# Design review: a nanobody against a Wbl-type domain from Cryptosporangium

The target is the 4Fe-4S Wbl-type domain-containing protein from Cryptosporangium, possibly one domain of a longer chain.

Target sequence, numbered sequentially: MTYSGYSRKQPPPIDPPPQARVRTYWRGCVQLWQAHQPDANGRCAACGRQGACPTLTAVDALLADALGKATD

Starting nanobody, also numbered sequentially rather than by an antibody scheme: EVQLVESGGGVVQPGGSLRLSCVASRISFRYSPMAWYRQTPGNQRDWLATILHDGTSFYADSVKGRFTVSRDNAKNTVYLQMNSLRPEDTALYYCRDVLRGYWGQGTLVTVSS

In silico complex, binder last:
Amino acid sequence: MTYSGYSRKQPPPIDPPPQARVRTYWRGCVQLWQAHQPDANGRCAACGRQGACPTLTAVDALLADALGKATD
Amino acid sequence: EVQLVESGGGVVQPGGSLRLSCVASRISFRYSPMAWYRQTPGNQRDWLATILHDGTSFYADSVKGRFTVSRDNAKNTVYLQMNSLRPEDTALYYCRDVLRGYWGQGTLVTVSS
């Protein structure tokens, strides 16, 4: 389960969509999102944790927050 | 009950500095992105800075180079060092736990000659 709704099948666009409320950090979050995806063994290539690592979870939450999904 | 408590606001002259703190109670924000916002009456909250658990940080263009966000995960505390303050920085400053969606009650910063 992701906060943003993005996945490998439907990844976040590198540029912020029009509805993004906070656009400044979008590209950085997408770059981290891509770098922290689980590999074929289910481990994060960047940090070695099984499944969604803390960084992936954090940037996923930031993408959701920028879209207004985690506010009021 | 989860609380985020901001502190360190006050009155300073233009060009001055302040350091804000935000302490979380009842939860650890260890892995949550933590953010600072500010708000003036009648306006939406403006995003200023965000910091990840590993120290990776992002800034709004309006404060880049003047403000620095940092965190001490062991103390459940996030900081905002504000330098070269301008009258335009006068606002109520909030911290936010992004993962859980919590807001603090705010600390007032007034920059006035």

Every structure and outcome below was computed by a structure prediction model, and none has been checked by experiment.

1. The first variant carried three replacements in the starting design, which served as the parent sequence: Pro33 to Val in CDR1, and Arg96 to His and Val98 to Leu in CDR3. Pro33 lay against the target's Ala58 and Leu62. Arg96 formed a salt bridge with Asp65 and a hydrogen bond to the backbone of Ala70, while Val98 touched Leu62 and Asp65. Applied together, the replacements were predicted to disfavor binding strongly, and the parent sequence stood. The model gave no trustworthy placement, so the new contacts cannot be read. One possible reason is that His usually carries less positive charge than Arg opposite Asp65, but the three changes were not separated.

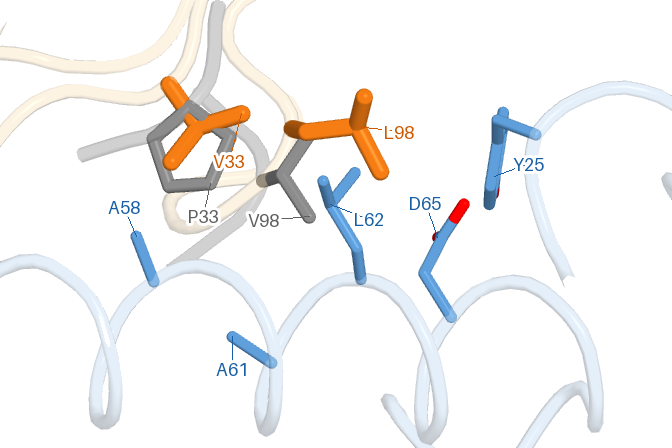
Pro33 to Val and Val98 to Leu, with target residues Tyr25, Ala58, Ala61, Leu62 and Asp65; old side chains are gray, new ones orange and the target's blue. Here and below, any dashes link polar atoms that lie close in one sampled model; the text counts only contacts that most of the models share.

2. This variant changed three neighbors in CDR3: Val98 to Pro, Leu99 to Ser and Arg100 to Asn. Val98 touched the target's Leu62 and Asp65, Leu99 rested on Tyr3, and Arg100 had no lasting contact. The prediction showed no real change from the parent sequence, which was kept. Pro98 held both of Val98's contacts. Ser99 only grazed Tyr3 and Ala61, and Asn100 only grazed Thr71. The preserved contacts of residue 98 may explain why so little changed.

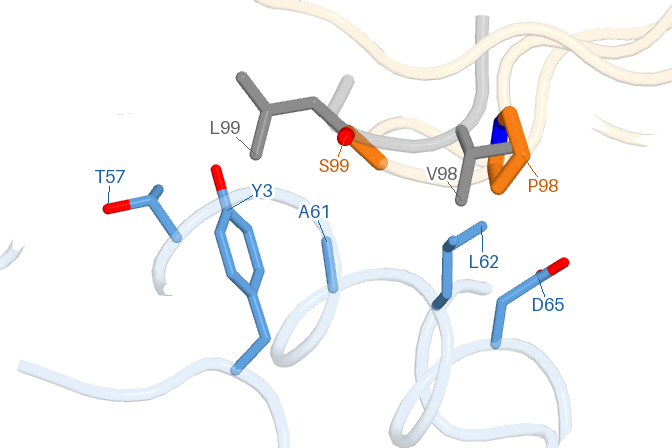
Val98 to Pro and Leu99 to Ser, beside target residues Tyr3, Thr57, Ala61, Leu62 and Asp65.

3. Two CDR1 replacements came next, Tyr31 to Ser and Pro33 to Gly. Tyr31 sat against the target's Pro54, and Pro33 against Ala58 and Leu62. According to the prediction, this variant would bind the target far worse than the parent sequence, and neither replacement was kept. No reliable pose emerged. Both new side chains are much smaller, so lost contact area is a plausible cause, though the pair cannot be divided into separate effects.

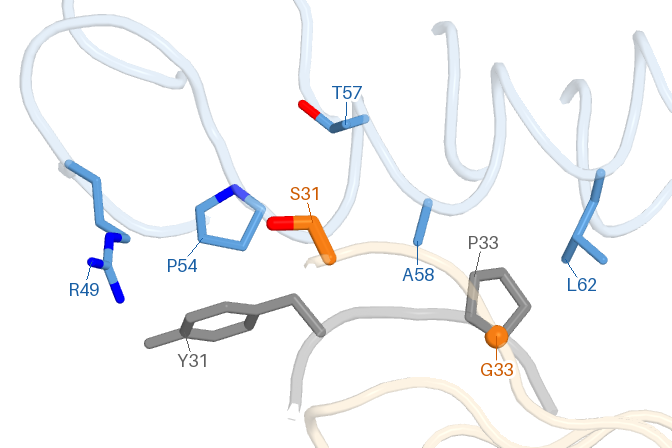
Tyr31 to Ser and Pro33 to Gly, near target residues Arg49, Pro54, Thr57, Ala58 and Leu62.

4. Here Asp54 and Tyr59 in CDR2 both became Ile, and Leu99 in CDR3 became Val. Asp54 had no steady partner, Tyr59 made only slight contact with the target's Thr24, and Leu99 lay on Tyr3. It seems from the prediction that this variant would bind more strongly than the parent sequence, so all three replacements were carried forward. Ile54 now brushed Leu32 and Thr55, and Ile59 still brushed Thr24. The backbone of Val99 hydrogen-bonded to Thr71, and the unchanged Phe58 also reached Gly28. Exchanging a charged side chain for a greasy one near Leu32 may have helped, but no single replacement can be credited.

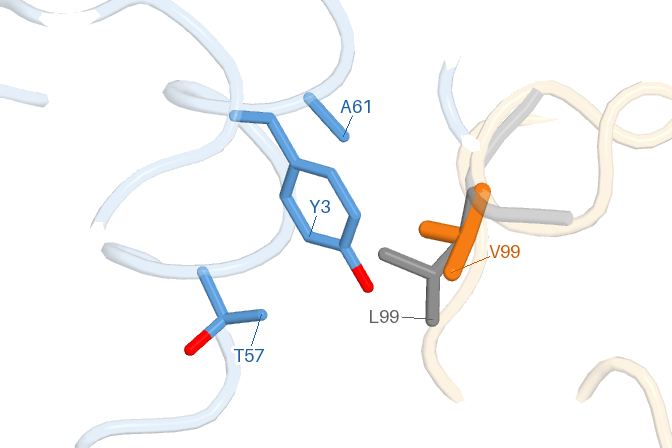
Leu99 to Val, with target residues Tyr3, Thr57 and Ala61.

5. A single CDR1 replacement followed, Pro33 to Ala. In the parent sequence, Pro33 touched the target's Ala58 and Leu62. Applied to that sequence, the change was predicted to favor binding, and Ala33 was carried forward. Ala33 touched only Leu62, but Val99 now lay against Ala58 and its backbone hydrogen-bonded to Tyr3. Val98 lost its contact with Asp65. The smaller side chain may have made room for Val99 to settle closer.

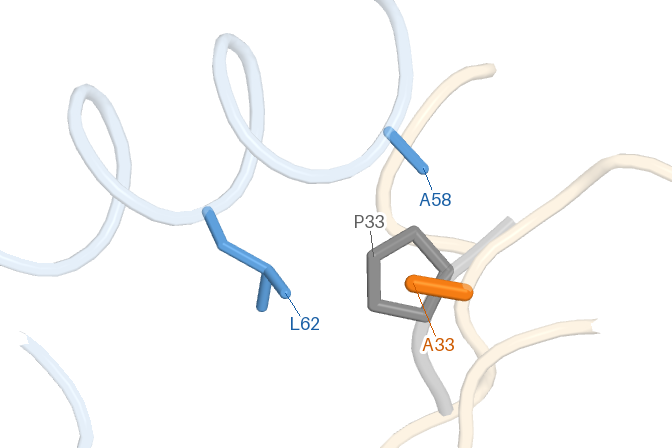
Pro33 to Ala, beside target residues Ala58 and Leu62.

6. This variant paired two CDR2 replacements, Thr50 to Asn and Ser57 to Thr. Thr50 rested on the target's Leu62, while Ser57 had no steady contact. The prediction showed an improvement on the parent sequence, and both replacements were carried forward. Asn50 touched Tyr25 as well as Leu62, whereas Thr57 still met nothing steadily. The longer, polar Asn may account for the gain through its added contact, although Ser57 to Thr was not tested apart from it.

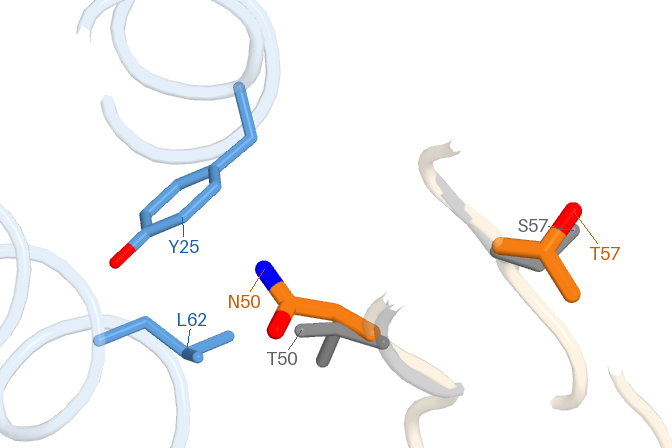
Thr50 to Asn and Ser57 to Thr, with target residues Tyr25 and Leu62.

7. Tyr31 in CDR1, which lay against the target's Pro54, was replaced alone, by Asn. According to the prediction, the Tyr31 to Asn variant would bind the target about as well as the parent sequence, and Tyr31 was retained. Asn31 still touched Pro54. An aromatic ring therefore does not seem essential for this contact.

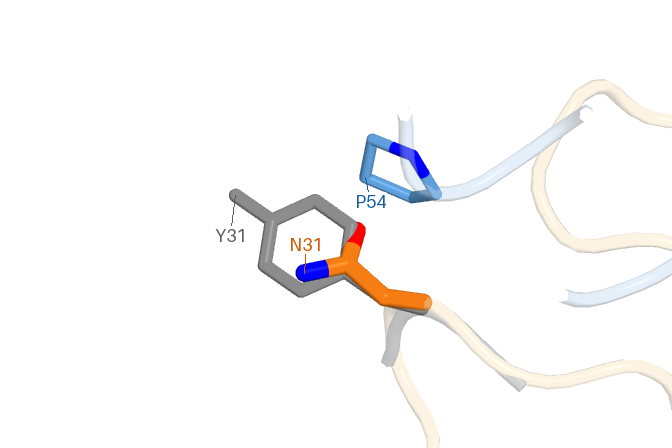
Tyr31 to Asn, next to target residue Pro54.

8. Gly101, in CDR3, had no steady contact with the target and was replaced by Val. It seems from the prediction that this variant would bind less strongly than the parent sequence, so Gly101 stayed. Val101 did touch Thr71, and Val99 rested on Tyr3. In exchange, Ala33 and Leu52 both lost their contacts with Leu62, and His53 lost its hydrogen bond to Thr55. The added bulk may have shifted the nanobody enough to cost more than it gained.

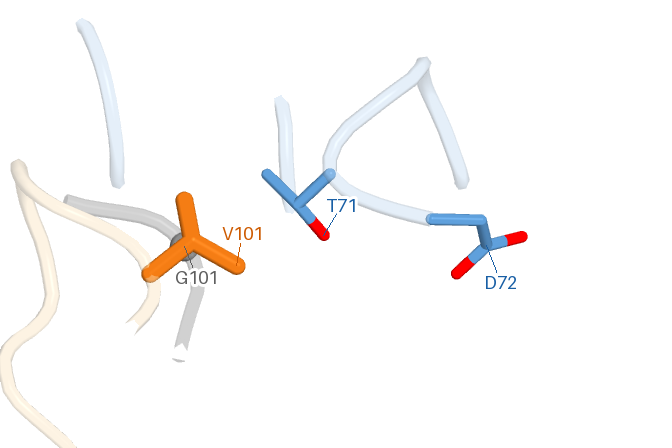
Gly101 to Val, near target residues Thr71 and Asp72.

9. Two replacements were combined, Ala33 to Val in CDR1 and Gly101 to Ser in CDR3. Ala33 touched the target's Leu62, and Gly101 touched nothing steadily. Applied to the parent sequence, the pair was predicted to disfavor binding strongly and was dropped. Val33 reached both Ala58 and Leu62, while Ser101 merely skimmed Thr71 and Asp72. Tyr31 gained a hydrogen bond to the target's Arg49, Tyr37 gained one to Asp65, and Val99 lay on Tyr3. However, Val99 lost its backbone hydrogen bond to Tyr3 and its contact with Ala58. The extra bulk at position 33 may have displaced Val99, but the two replacements were not separated.

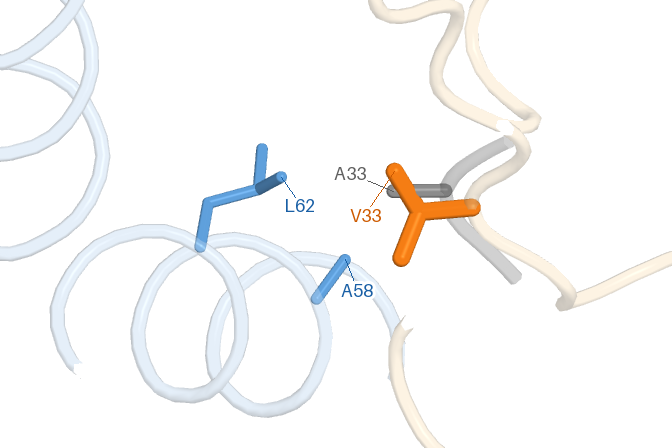
Ala33 to Val, with target residues Ala58 and Leu62.

10. This variant joined Tyr31 to Phe in CDR1 with Asn50 to Ser in CDR2. Tyr31 sat on the target's Pro54, and Asn50 touched Tyr25 and Leu62. The prediction showed a regression from the parent sequence, which remained in place. Phe31 kept the contact with Pro54, but Ser50 only grazed Tyr25 and Leu62. The shorter side chain at position 50 is a likely contributor, though the pair leaves some doubt.

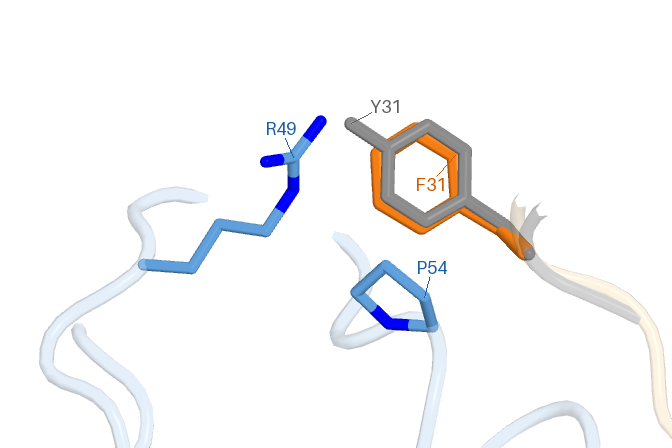
Tyr31 to Phe, beside target residues Arg49 and Pro54.

11. Three replacements were made together: His53 to Tyr in CDR2, and Arg96 to Ser and Gly101 to Tyr in CDR3. His53 lay against the target's Pro54 and Thr55 and hydrogen-bonded to Thr55. Arg96 held its salt bridge with Asp65, and Gly101 had no steady contact. According to the prediction, this variant would bind the target far worse than the parent sequence, and it was set aside. No dependable pose was found. Ser has no charge with which to replace the salt bridge to Asp65, a plausible but unisolated cause.

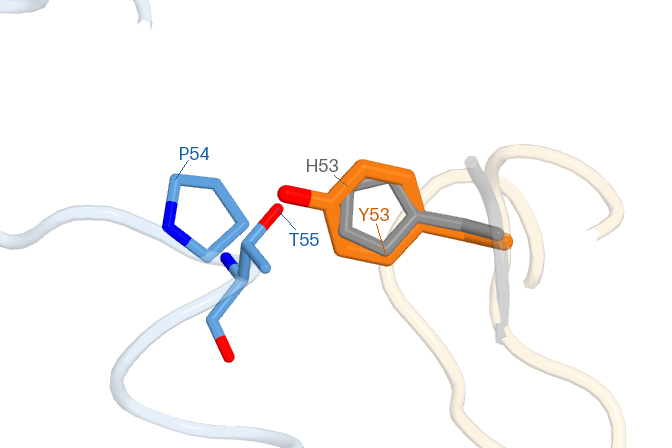
His53 to Tyr, laid onto the earlier design's pose, with target residues Pro54 and Thr55.

12. Three CDR2 residues changed at once: Asn50 to Tyr, His53 to Met and Phe58 to Leu. Asn50 touched the target's Tyr25 and Leu62, and His53 held Pro54 and Thr55, including a hydrogen bond to Thr55. Phe58 lay against Tyr25, Gly28 and Cys29. It seems from the prediction that this variant would bind much less strongly than the parent sequence, which was kept. The model settled on no credible placement. Losing the aromatic ring of Phe58 beside Tyr25 may have mattered, but the other two changes could also be responsible.

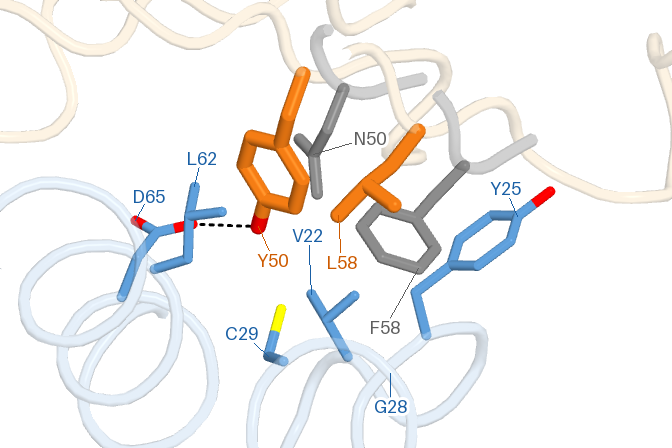
Asn50 to Tyr and Phe58 to Leu, near target residues Val22, Tyr25, Gly28, Cys29, Leu62 and Asp65.

13. Leu52 in CDR2 became Met, and Gly101 in CDR3 became Asn. Leu52 rested on the target's Leu62, while Gly101 had no steady contact. Applied to the parent sequence, the pair was predicted to disfavor binding strongly, and neither replacement was kept. Met52 actually touched more of the target, namely Leu32, Val59 and Leu62, and Asn101 brushed Ala70. Tyr37 gained a hydrogen bond to Asp65 and Val99 lay on Tyr3, though Val99 lost its backbone hydrogen bond to that residue. These contacts do not explain so large a drop.

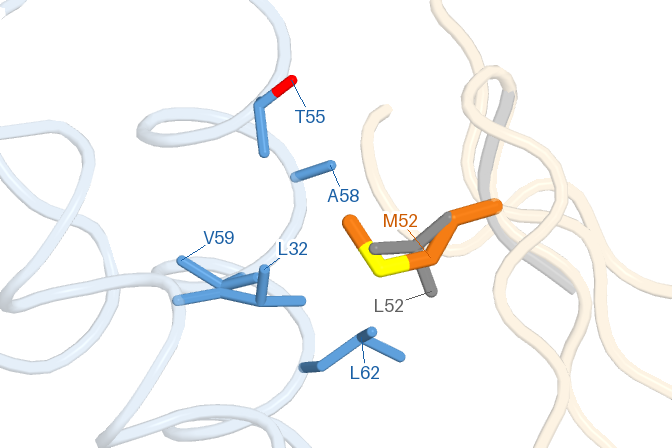
Leu52 to Met, with target residues Leu32, Thr55, Ala58, Val59 and Leu62.

14. This variant combined Asn50 to Thr and Phe58 to Met in CDR2 with Val98 to Ile in CDR3. Asn50 touched the target's Tyr25 and Leu62; Phe58 touched Tyr25, Gly28 and Cys29; Val98 touched Ala61 and Leu62. The prediction showed a large regression from the parent sequence, which stood. Without a reliable pose, the new contacts remain unknown. Replacing aromatic Phe58 with flexible Met is one possible cause among three.

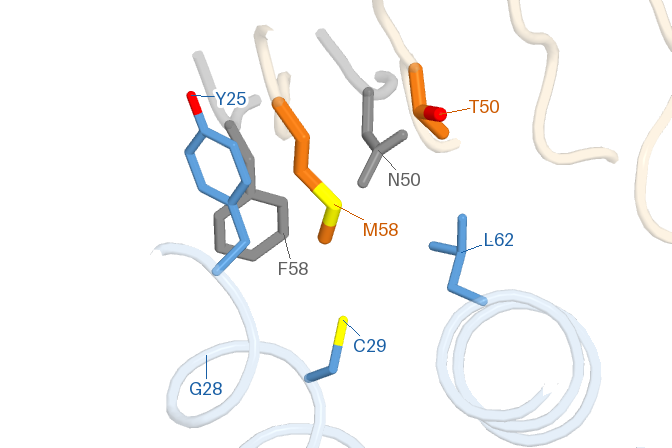
Asn50 to Thr and Phe58 to Met, beside target residues Tyr25, Gly28, Cys29 and Leu62.

15. Two larger side chains were introduced, Tyr31 to Arg in CDR1 and Leu52 to Tyr in CDR2. Tyr31 lay on the target's Pro54, and Leu52 on Leu62. According to the prediction, this variant would bind the target far worse than the parent sequence, and both replacements were dropped. The model could not place it with confidence. Tyr may be too bulky for the space Leu52 occupied, but the effect of Arg31 cannot be ruled out.

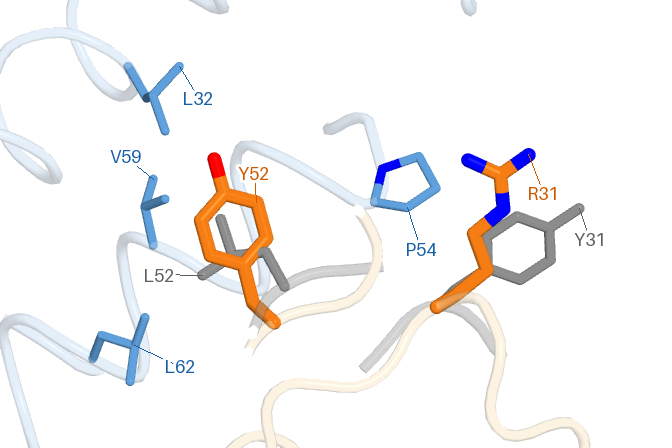
Tyr31 to Arg and Leu52 to Tyr, near target residues Leu32, Pro54, Val59 and Leu62.

16. Ala33 in CDR1, in contact with the target's Leu62, was replaced alone, by Lys. It seems from the prediction that the Ala33 to Lys variant would bind much less strongly than the parent sequence, so Ala33 stayed. No trustworthy pose was obtained. A long, charged side chain is probably a poor match for greasy Leu62.

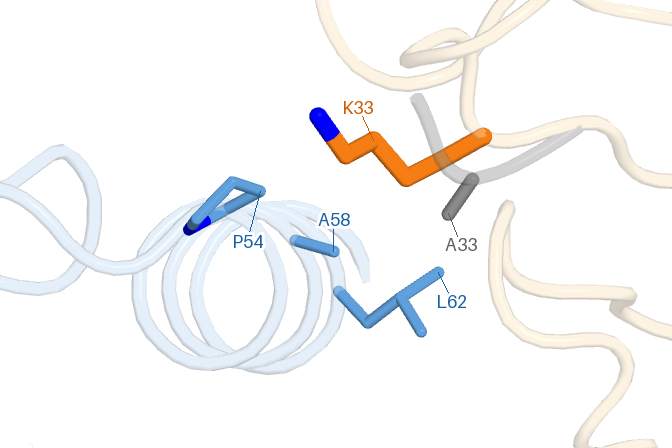
Ala33 to Lys, with target residues Pro54, Ala58 and Leu62.

17. Here Tyr31 became Phe in CDR1, while Asn50 became Thr and Phe58 became Met in CDR2. Tyr31 touched the target's Pro54, Asn50 touched Tyr25 and Leu62, and Phe58 touched Tyr25, Gly28 and Cys29. Applied to the parent sequence, the trio was predicted to disfavor binding strongly, and none was kept. Phe31 held Pro54, but Thr50 kept only Leu62, and Met58 kept Tyr25 and Cys29. Ala33 and Leu52 lost Leu62, and Trp47 lost Thr24. Tyr37 gained a hydrogen bond to Asp65, and Asp61 came to rest on Thr24. The weaker contacts at positions 50 and 58 may have loosened the interface, without showing which mattered more.

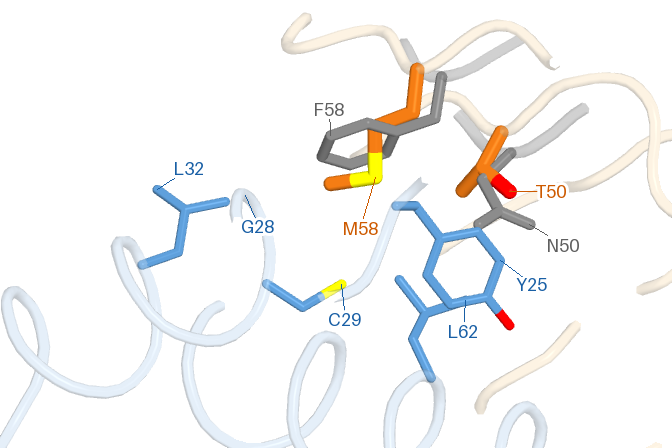
Asn50 to Thr and Phe58 to Met, beside target residues Tyr25, Gly28, Cys29, Leu32 and Leu62.

18. Ala33, still resting on the target's Leu62, was replaced by Ile. The prediction showed a large regression from the parent sequence, and Ala33 was retained. Ile33 touched both Ala58 and Leu62, but Val99 lost its contact with Ala58 and its backbone hydrogen bond to Tyr3. The larger side chain probably took space that Val99 had used.

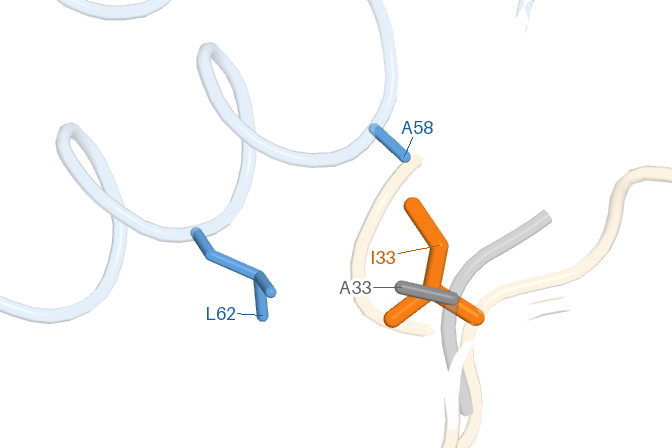
Ala33 to Ile, with target residues Ala58 and Leu62.

The best design overall was therefore the sixth variant, carrying Pro33 to Ala, Thr50 to Asn, Asp54 to Ile, Ser57 to Thr, Tyr59 to Ile and Leu99 to Val. It was predicted to bind far better than the starting nanobody.

Final nanobody sequence: EVQLVESGGGVVQPGGSLRLSCVASRISFRYSAMAWYRQTPGNQRDWLANILHIGTTFIADSVKGRFTVSRDNAKNTVYLQMNSLRPEDTALYYCRDVVRGYWGQGTLVTVSS

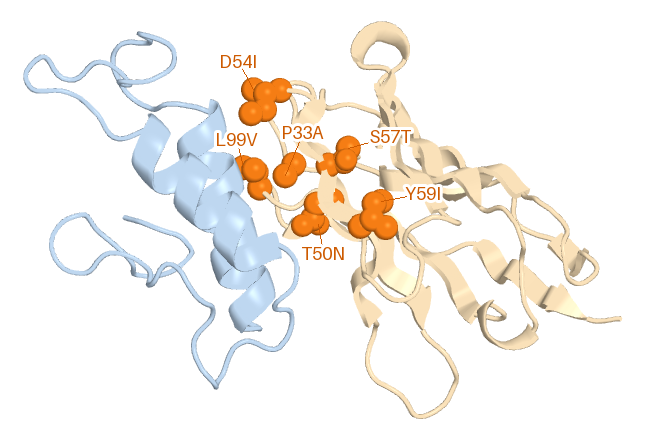
The whole final complex, with the target pale blue, the binder pale orange, and the side chains that differ from the start shown as orange spheres.

**What this target wants from a binder**

The predictions favor a compact, mostly greasy surface around the target's Leu62, framed by a few polar contacts. Position 33 gave the clearest lesson: Ala improved on Pro, while Lys and Ile, each tested alone, were far worse. Val and Gly also fared badly there, but only alongside other changes. A small side chain with some substance is favored, leaving room for Val99 near Ala58 and Tyr3.

At position 50, Asn is favored for reaching both Tyr25 and Leu62; Ser, Thr and Tyr all appeared in weaker combinations. Keeping Leu52, His53, Phe58 and Arg96 is the cautious choice. They supply, in turn, a greasy contact with Leu62, a hydrogen bond to Thr55, an aromatic face for Tyr25, and a positive charge for Asp65. Every variant that altered them was far worse, though never through one of these changes alone. Trp47, which touched Val22, Thr24 and Tyr25, was never replaced, so its importance is untested.

Position 31 is more forgiving, since Asn matched Tyr against Pro54, but Ser and Arg appeared only in failed combinations. At position 98, Val is a sound choice; Pro was tolerated in one combination, while Leu and Ile occurred in much weaker ones. Gly101 is best left alone: Val there was worse by itself, and Ser, Asn and Tyr accompanied larger losses. Above all, added contacts did not guarantee a better prediction, so bulk near Leu62 and at position 101 should be avoided even when it seems to touch more of the target.